Client: A histidine on a loop marks one edge of the site on this target, a MerR family transcriptional regulator from Alphaproteobacteria.

The target sequence is: MQIGELSRRCGVSARMLRYYERQGLLRPDRTPAGYRQYHRADVVAVRRIVRLNRAGLTLTMIKRLLPCAHPTGAGFSPCPEFTDGVRRQLAEIDQRIAALTDSRRLLRSYLAEAETVPRAATRP

The starting minibinder is: REEAEDEIRYFAMLMSNRLELIAEDLAKGRIDREKFERRLRRMKEFMRRFFPEAVRKYGFKDEEEAERLFRRYLRKYAKDKALAIRVLR

In silico complex, binder last:
């Protein structure tokens, strides 16, 4: 099938499909005339990429995950390439959470200080 | 049959990506040579689990038929042909 049919079957724009190709998530064959040719397995692949991306995984992470997916079925079989990548991503997320937690703590302390001073300016 | 070949082609593309990522991690210093070799061994083990399942699920004649087709596509897709030949041994 050509890119237009893949786009319709997956609900993903042709532009996004070409972006997936640039990221190494798709590698279509070429016809003798040079056109991209997609197959049924590409439909399954695109749907999986979309599902994982909507679940919050970056395309970089998805690229590491897909090769570790169950070779012939829907399941998932973790592999060191994936688990090490997940650990790195989790560490980065933990750092962001810590920074946000510190910011929240600081703002709460400022609010608490402001609330210990009587409000004399707001009278009906 | 065409569907079976599609599944092998897609799996070979995924394995070419895995190979590229393992090589990239070595080149960027994320893993040392020892970890690189371990990941290649694990990749080979993972790939070999595919062939008996491909026979059962997609109806290949035998594992040799599925493996022969996989080898063809992995060599086609891999950017580092020498590394691909190495993991196919």
């Amino acid at each position: 099938m050509q890119i237009g049919e893949l786009s319709r079957r997956c609900g993903v724009s042709a532009r996004m499909l070409r972006y997936y190709e640039r990221q190494g998530l798709l590698r279509p064959d070429r016809t003798p005339a040079g056109y991209r040719q997609y197959h049924r397995a590409d439909v399954v692949a695109v749907r999986r990429i979309v599902r994982l991306n909507r679940a919050g995984l970056t395309l970089t992470m998805i690229k590491r995950l897909l090769p570790c997916a169950h070779p012939t079925g829907a399941g998932f079989s973790p592999c060191p390439e994936f688990t090490d990548g997940v650990r790195r991503q989790l560490a980065e997320i933990d750092q962001r959470i810590a920074a946000l937690t510190d910011s929240r703590r600081l703002l709460r302390s400022y609010l608490a200080e402001a609330e210990t001073v009587p409000r004399a300016a707001t009278r009906p | 049959r065409e569907e079976a070949e599609d599944e092998i082609r897609y799996f070979a593309m995924l394995m070419s990506n895995r190979l590229e990522l393992i090589a990239e991690d070595l080149a960027k210093g994320r893993i040392d040579r020892e970890k690189f070799e371990r990941r290649l061994r694990r990749m080979k083990e993972f790939m070999r689990r595919f062939f008996p399942e491909a026979v059962r699920k997609y109806g290949f004649k035998d594992e040799e038929e599925a493996e022969r087709l996989f080898r063809r596509y992995l060599r086609k897709y891999a950017k580092d042909k020498a590394l691909a030949i190495r993991v196919l041994r």

How does it sit?

Consultant: Its first helix runs from target H39 past R27 and P67 to R64, while its second lies against the target's P71 loop. All structures and outcomes here are computed, with no experiment to confirm them. Changed residues are always the binder's, and the partners they contact are the target's.

Client: Do Y10W and L14I undermine what the starting design does well?

Consultant: Yes, they are predicted to. In the first helix, Y10 rests on A41 and A45, and L14 on L66. The variant cannot be placed reliably; a larger ring or a β-branched side chain may fit poorly.

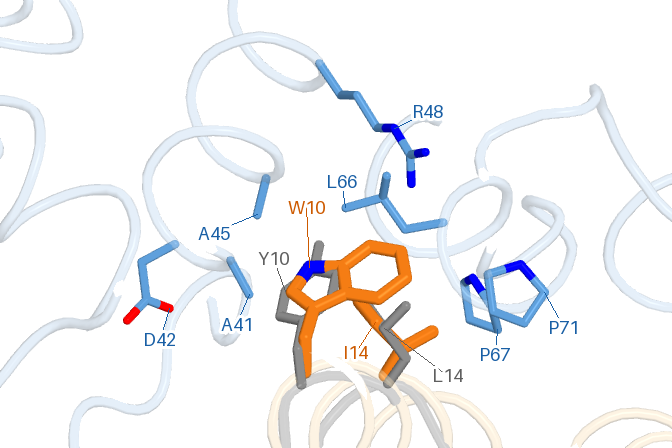
Y10W and L14I near target A41, A45 and L66, with old side chains gray, new ones orange and target residues blue. Each close-up shows one of several predicted models, with close polar atoms joined by dashes; the text follows the consensus of the predictions, so the two can differ.

Client: What's your best estimate for R9E with F46A?

Consultant: Weaker binding, by this estimate, and an uncertain pose. R9 pairs with D29, which glutamate would probably repel, while alanine lacks the second-helix ring that covers C68 and P71.

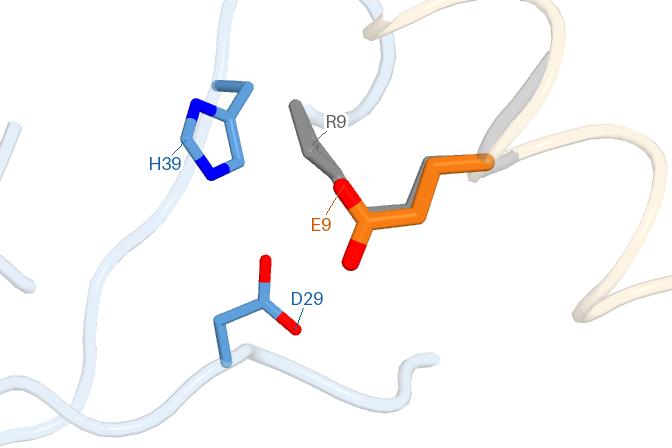
R9E, laid onto the earlier pose, beside target D29 and H39.

Client: What's the outcome of E3W, R9F, R30F and Y58D?

Consultant: A predicted reduction, with no dependable pose. E3 and Y58 only graze the target, and loop residue R30 sits near positive charges. Giving up R9's salt bridge is one plausible cause.

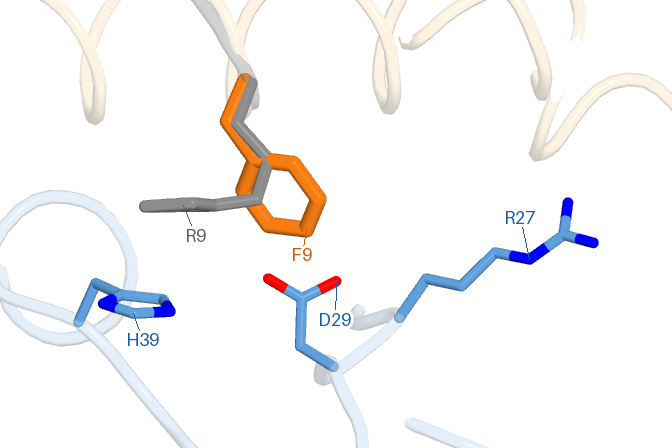
R9F, laid onto the earlier pose, near target R27, D29 and H39.

Client: Is the M15F, A54G variant worse at binding?

Consultant: Yes, worse as modelled, and its placement is unclear. M15 lies against P67, where a rigid ring may not fit. A54 has no lasting contact, but glycine could loosen the second helix.

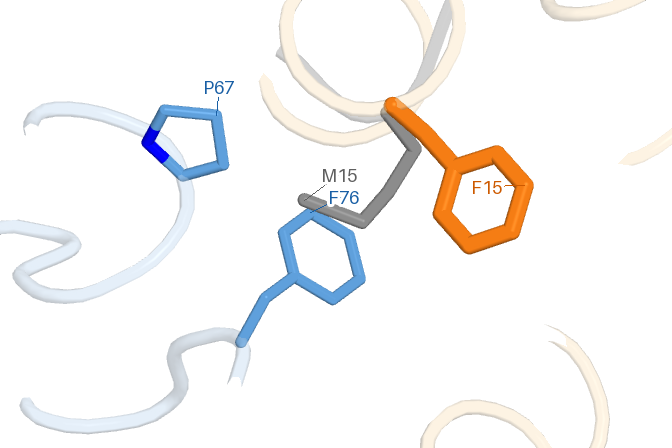
M15F beside target P67 and F76.

Client: With M13F and R30Q, would binding suffer?

Consultant: No, predicted binding improves, making this the current lead. M13 touches R27, whereas F13 spreads across L25, L26 and R27. Q30 removes a positive charge near R64 and R88. Broader packing and less repulsion could both contribute.

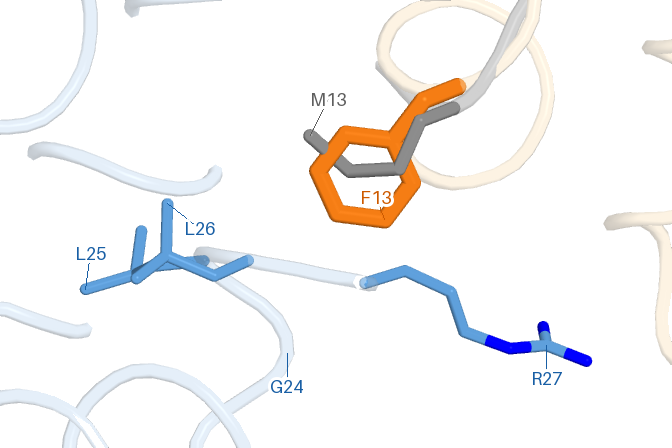
M13F against target G24, L25, L26 and R27.

Client: Do Q30R and K57N improve recognition?

Consultant: No, computed recognition worsens. R30 again places a positive charge near R64. In the second helix, N57 settles against T72, which K57 only brushes, but that evidently isn't enough.

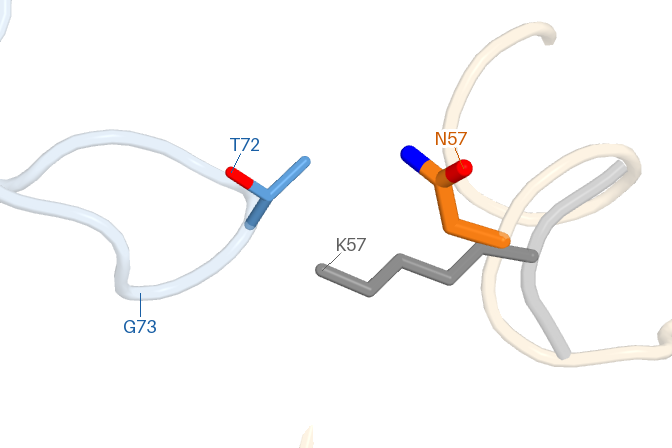
K57N near target T72 and G73.

Client: Do R9K and Y58M undermine the current lead?

Consultant: Yes, in the prediction. R9 now touches H39 and pairs with D42; K9 pairs with D29 instead. Binder D6 loses its backbone hydrogen bonds to R40 and A41 and approaches the similarly charged D29. Position 58 stays marginal.

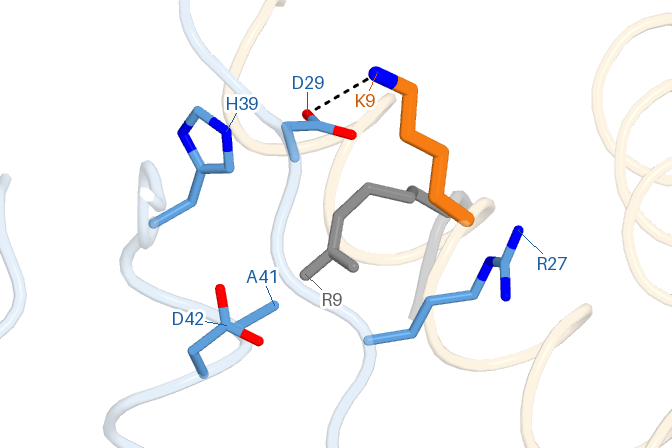
R9K among target D29, H39 and D42.

Client: And your estimate for R9K with K57E?

Consultant: Binding weakens, by this estimate. E57 gives up a faint contact with T72 and G73, and the same rearrangement appears around binder K9 and D6. That repetition suggests lysine is a poor substitute for arginine here.

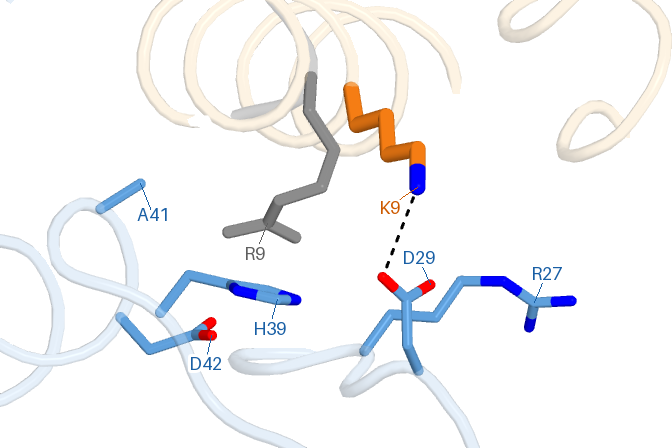
R9K with target R27, D29, H39, A41 and D42.

Client: What comes of M15Q and R42F?

Consultant: A predicted improvement, and both join the current lead. Where M15 simply leans on P67, the amide of Q15 hydrogen-bonds to its backbone. In the second helix, F42 covers C79 and P80, whereas R42 scarcely reaches P80. This round cannot separate their effects.

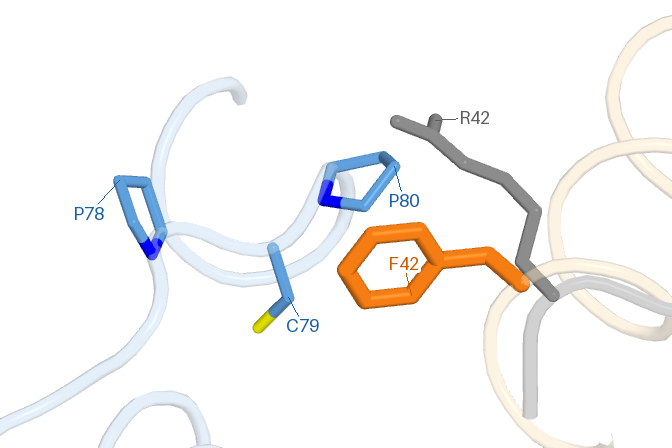
R42F beside target P78, C79 and P80.

Client: Is a variant with Q30R, F42E, K57A and Y77F worse?

Consultant: No, it's modelled as better and becomes the current lead. The contacts don't readily explain why: R30 trades a hydrogen bond to R88 for nearby like charges, E42 keeps only P80, and A57 withdraws from T72. Third-helix F77 rests on R27, as tyrosine does. New packing by binder F50 on H70 and A54 on P71 may help.

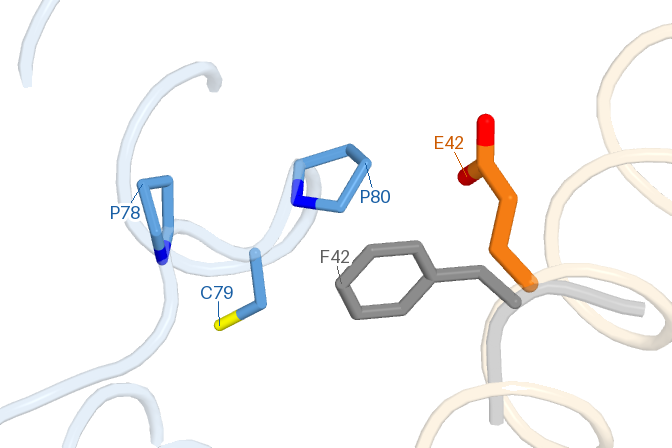
F42E beside target P78, C79 and P80.

Client: Would binding suffer with F13S and Q15Y?

Consultant: Yes, predicted binding suffers badly, and no reliable pose emerges. Serine is probably too small to replace F13 across G24 to R27, and tyrosine may be too bulky for Q15's place at the P67 backbone.

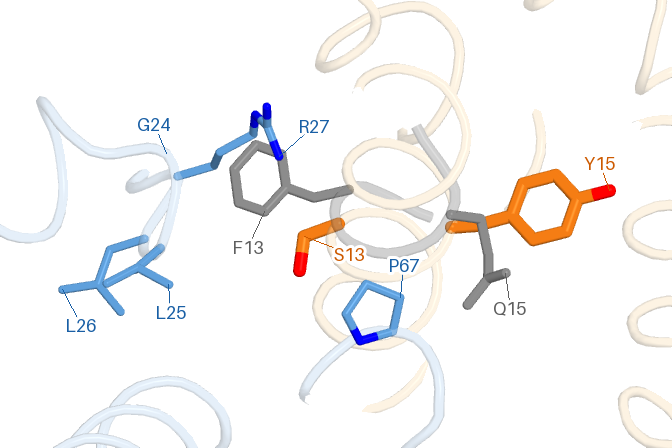
F13S and Q15Y near target G24 to R27 and P67.

Client: Do F46L and A57V improve recognition?

Consultant: No, it is predicted to worsen. F46 sits against C68 and S77, which leucine hardly reaches. V57 gains contact with T72, but binder F50 leaves H70 and A54 leaves P71. The full ring seems to fill position 46 better.

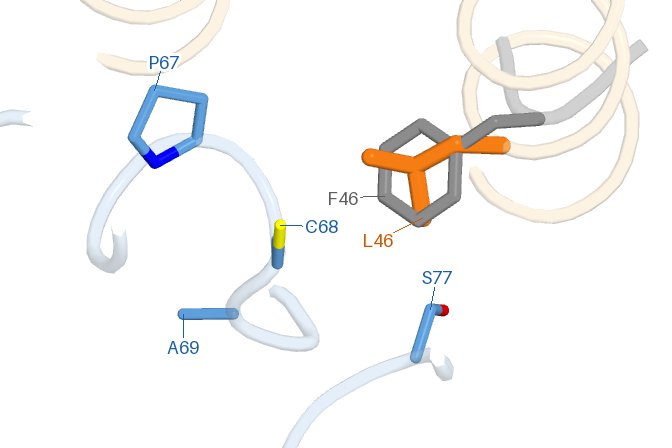
F46L near target P67, C68 and S77.

Client: Do D6A and E7D undermine the current lead?

Consultant: No, the prediction is that they build on it, so both carry forward. Early in the first helix, A6 still touches H39, shedding a hydrogen bond but also a negative charge near D29. Where E7 rests on A41, D7 forms a salt bridge with R40, and binder E3 now engages H39 and R40. Better charge matching is a likely reason.

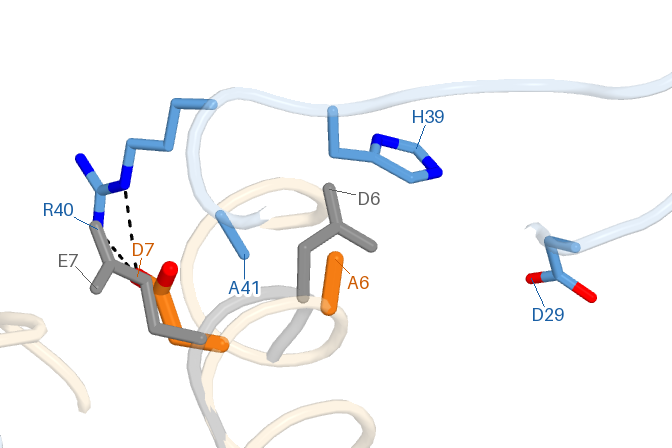
D6A and E7D among target D29, H39, R40 and A41.

Client: What's your estimate for L14H with Y58F?

Consultant: Weaker binding, by this estimate. H14 keeps leucine's partners, L66 and P67, but a polar ring may suit that nonpolar patch less well. F58 loses the backbone hydrogen bond from Y58 to R40 and just brushes P71.

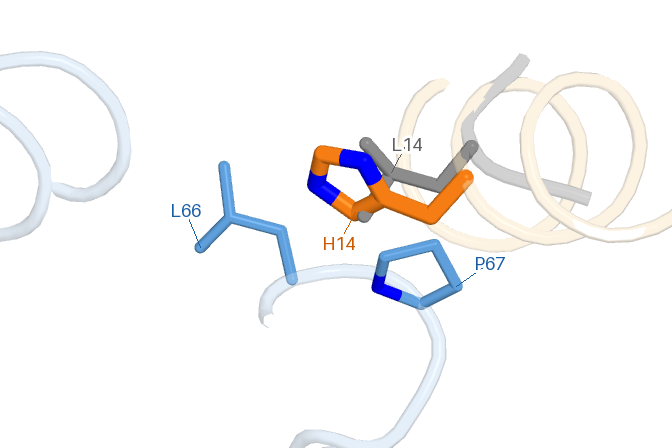
L14H against target L66 and P67.

Client: What's the outcome of R9H, N17A, F50Q and A54K?

Consultant: A large predicted reduction. H9 still touches R27 but loses arginine's D29 salt bridge and its hydrogen bond to the R27 backbone. A17 cannot make asparagine's bond to the G24 backbone, and Q50 and K54 both pull away from P71. The blame may well be shared.

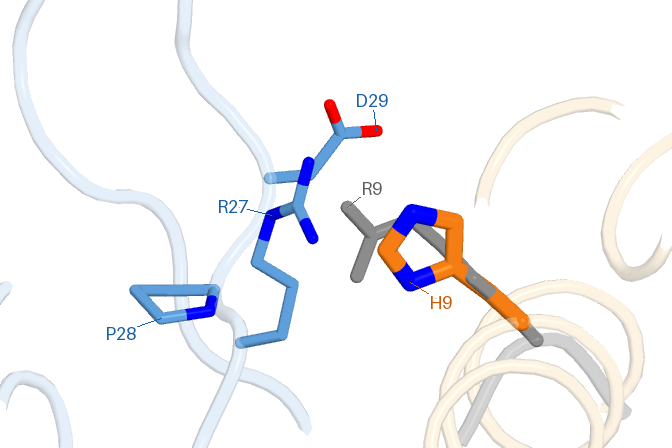
R9H near target R27, P28 and D29.

Client: Is the E3D, Q15W variant worse at binding?

Consultant: Yes, far worse as modelled. The shorter D3 still touches R40 but loses glutamate's hydrogen bonds to H39 and the R40 backbone. W15 forfeits the bond to P67, and binder R39 loses its salt bridge with D84. Polar groups apparently need the right reach.

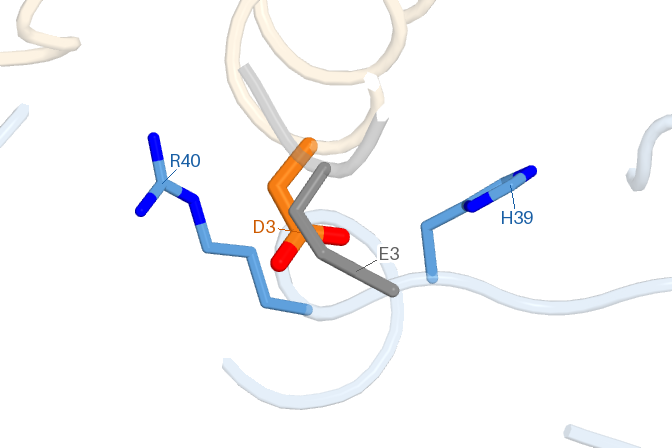
E3D beside target H39 and R40.

Client: Would binding suffer with E3Y and F77W?

Consultant: Yes, it is expected to. Y3 only skims H39, giving up glutamate's hydrogen bonds, while W77 stays on R27 without finding a new partner. Position 3 is the likelier cause, though it isn't isolated.

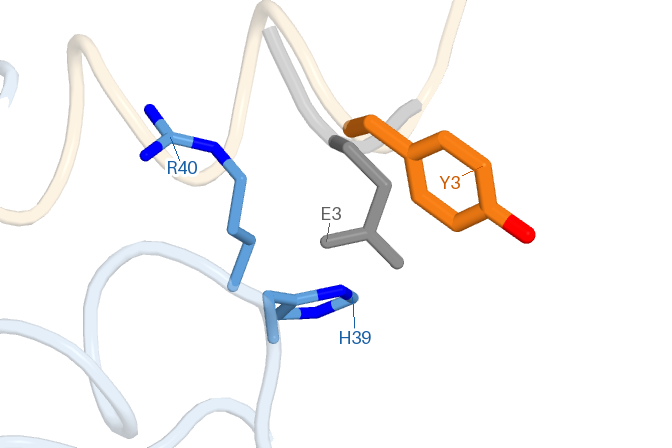
E3Y beside target H39 and R40.

Client: Do E42F and Y58F improve recognition?

Consultant: No, predicted recognition is about the same, so the current lead stays. F42 adds C79 to the P80 contact, and F58 keeps the backbone bond to R40, which needs no hydroxyl. The ring at 42 appears optional.

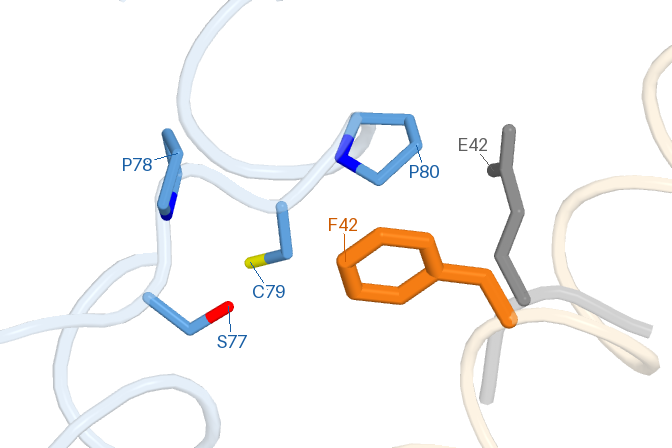
E42F near target S77, C79 and P80.

Client: Do A4G and Y58F undermine the current lead?

Consultant: No, they keep pace in the prediction, and neither is kept. G4 loses a faint touch on R40, and F58 swaps its R40 bond for packing on P71. Since Y58F again looks tolerated, L14H probably explains the earlier drop.

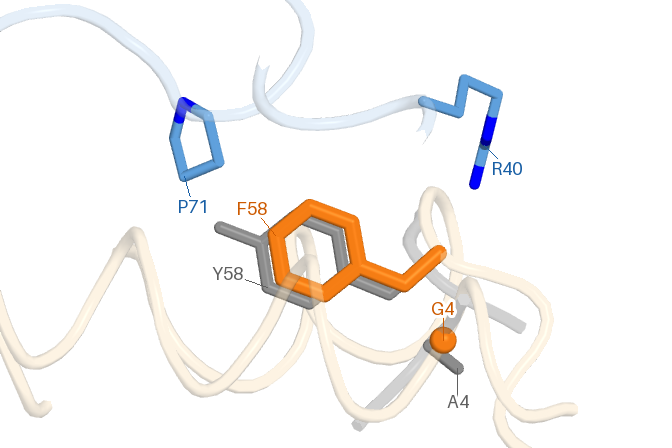
Y58F and A4G near target R40 and P71.

Client: Which design comes out best overall?

Consultant: The one carrying D6A, E7D, M13F, M15Q, R42E, K57A and Y77F, with position 30 back to arginine. It is predicted to bind far better than the start, with a confidently modelled interface.

Its sequence is: REEAEADIRYFAFLQSNRLELIAEDLAKGRIDREKFERRLREMKEFMRRFFPEAVRAYGFKDEEEAERLFRRYLRKFAKDKALAIRVLR

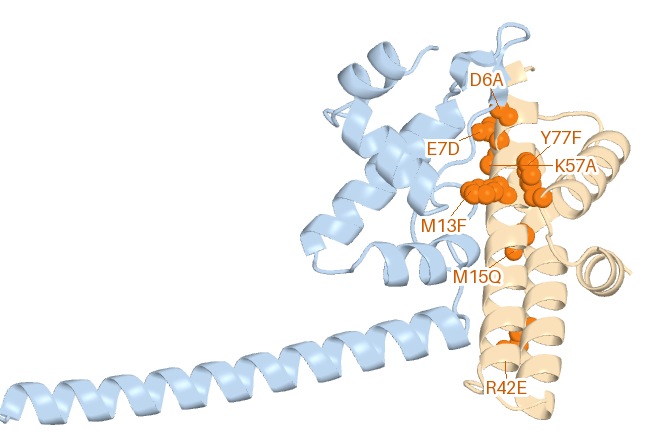
The final complex, target pale blue and binder pale orange, with side chains that differ from the start as orange spheres.

Client: So what does this target want from a binder?

Consultant: The predictions favor a first helix that mixes nonpolar packing with well-placed polar groups, though most changes come in combination, leaving individual credit uncertain. Binder E3 and D7 offer acids to target H39 and R40, A6 stays uncharged near target D29, and R9 bridges to that aspartate. Binder Y10 and F13 supply rings for the target's G24 to R27 loop, and L14 covers target L66 and P67. The amides of binder Q15 and N17 reach the target backbone at P67 and G24.

Binder R18, D25 and R39 form salt bridges with target E81, R64 and D84, but are never varied. On the second helix, the predictions favor phenylalanine at 46 and 50 and a small residue at 54, against the target's C68 to S77 stretch. Binder position 42 tolerates glutamate or phenylalanine, and 58 tyrosine or phenylalanine. They disfavor replacing R9, even with lysine, shortening E3 or making it aromatic, shrinking F13 or F46, putting a polar ring at 14, and placing an aromatic at 15.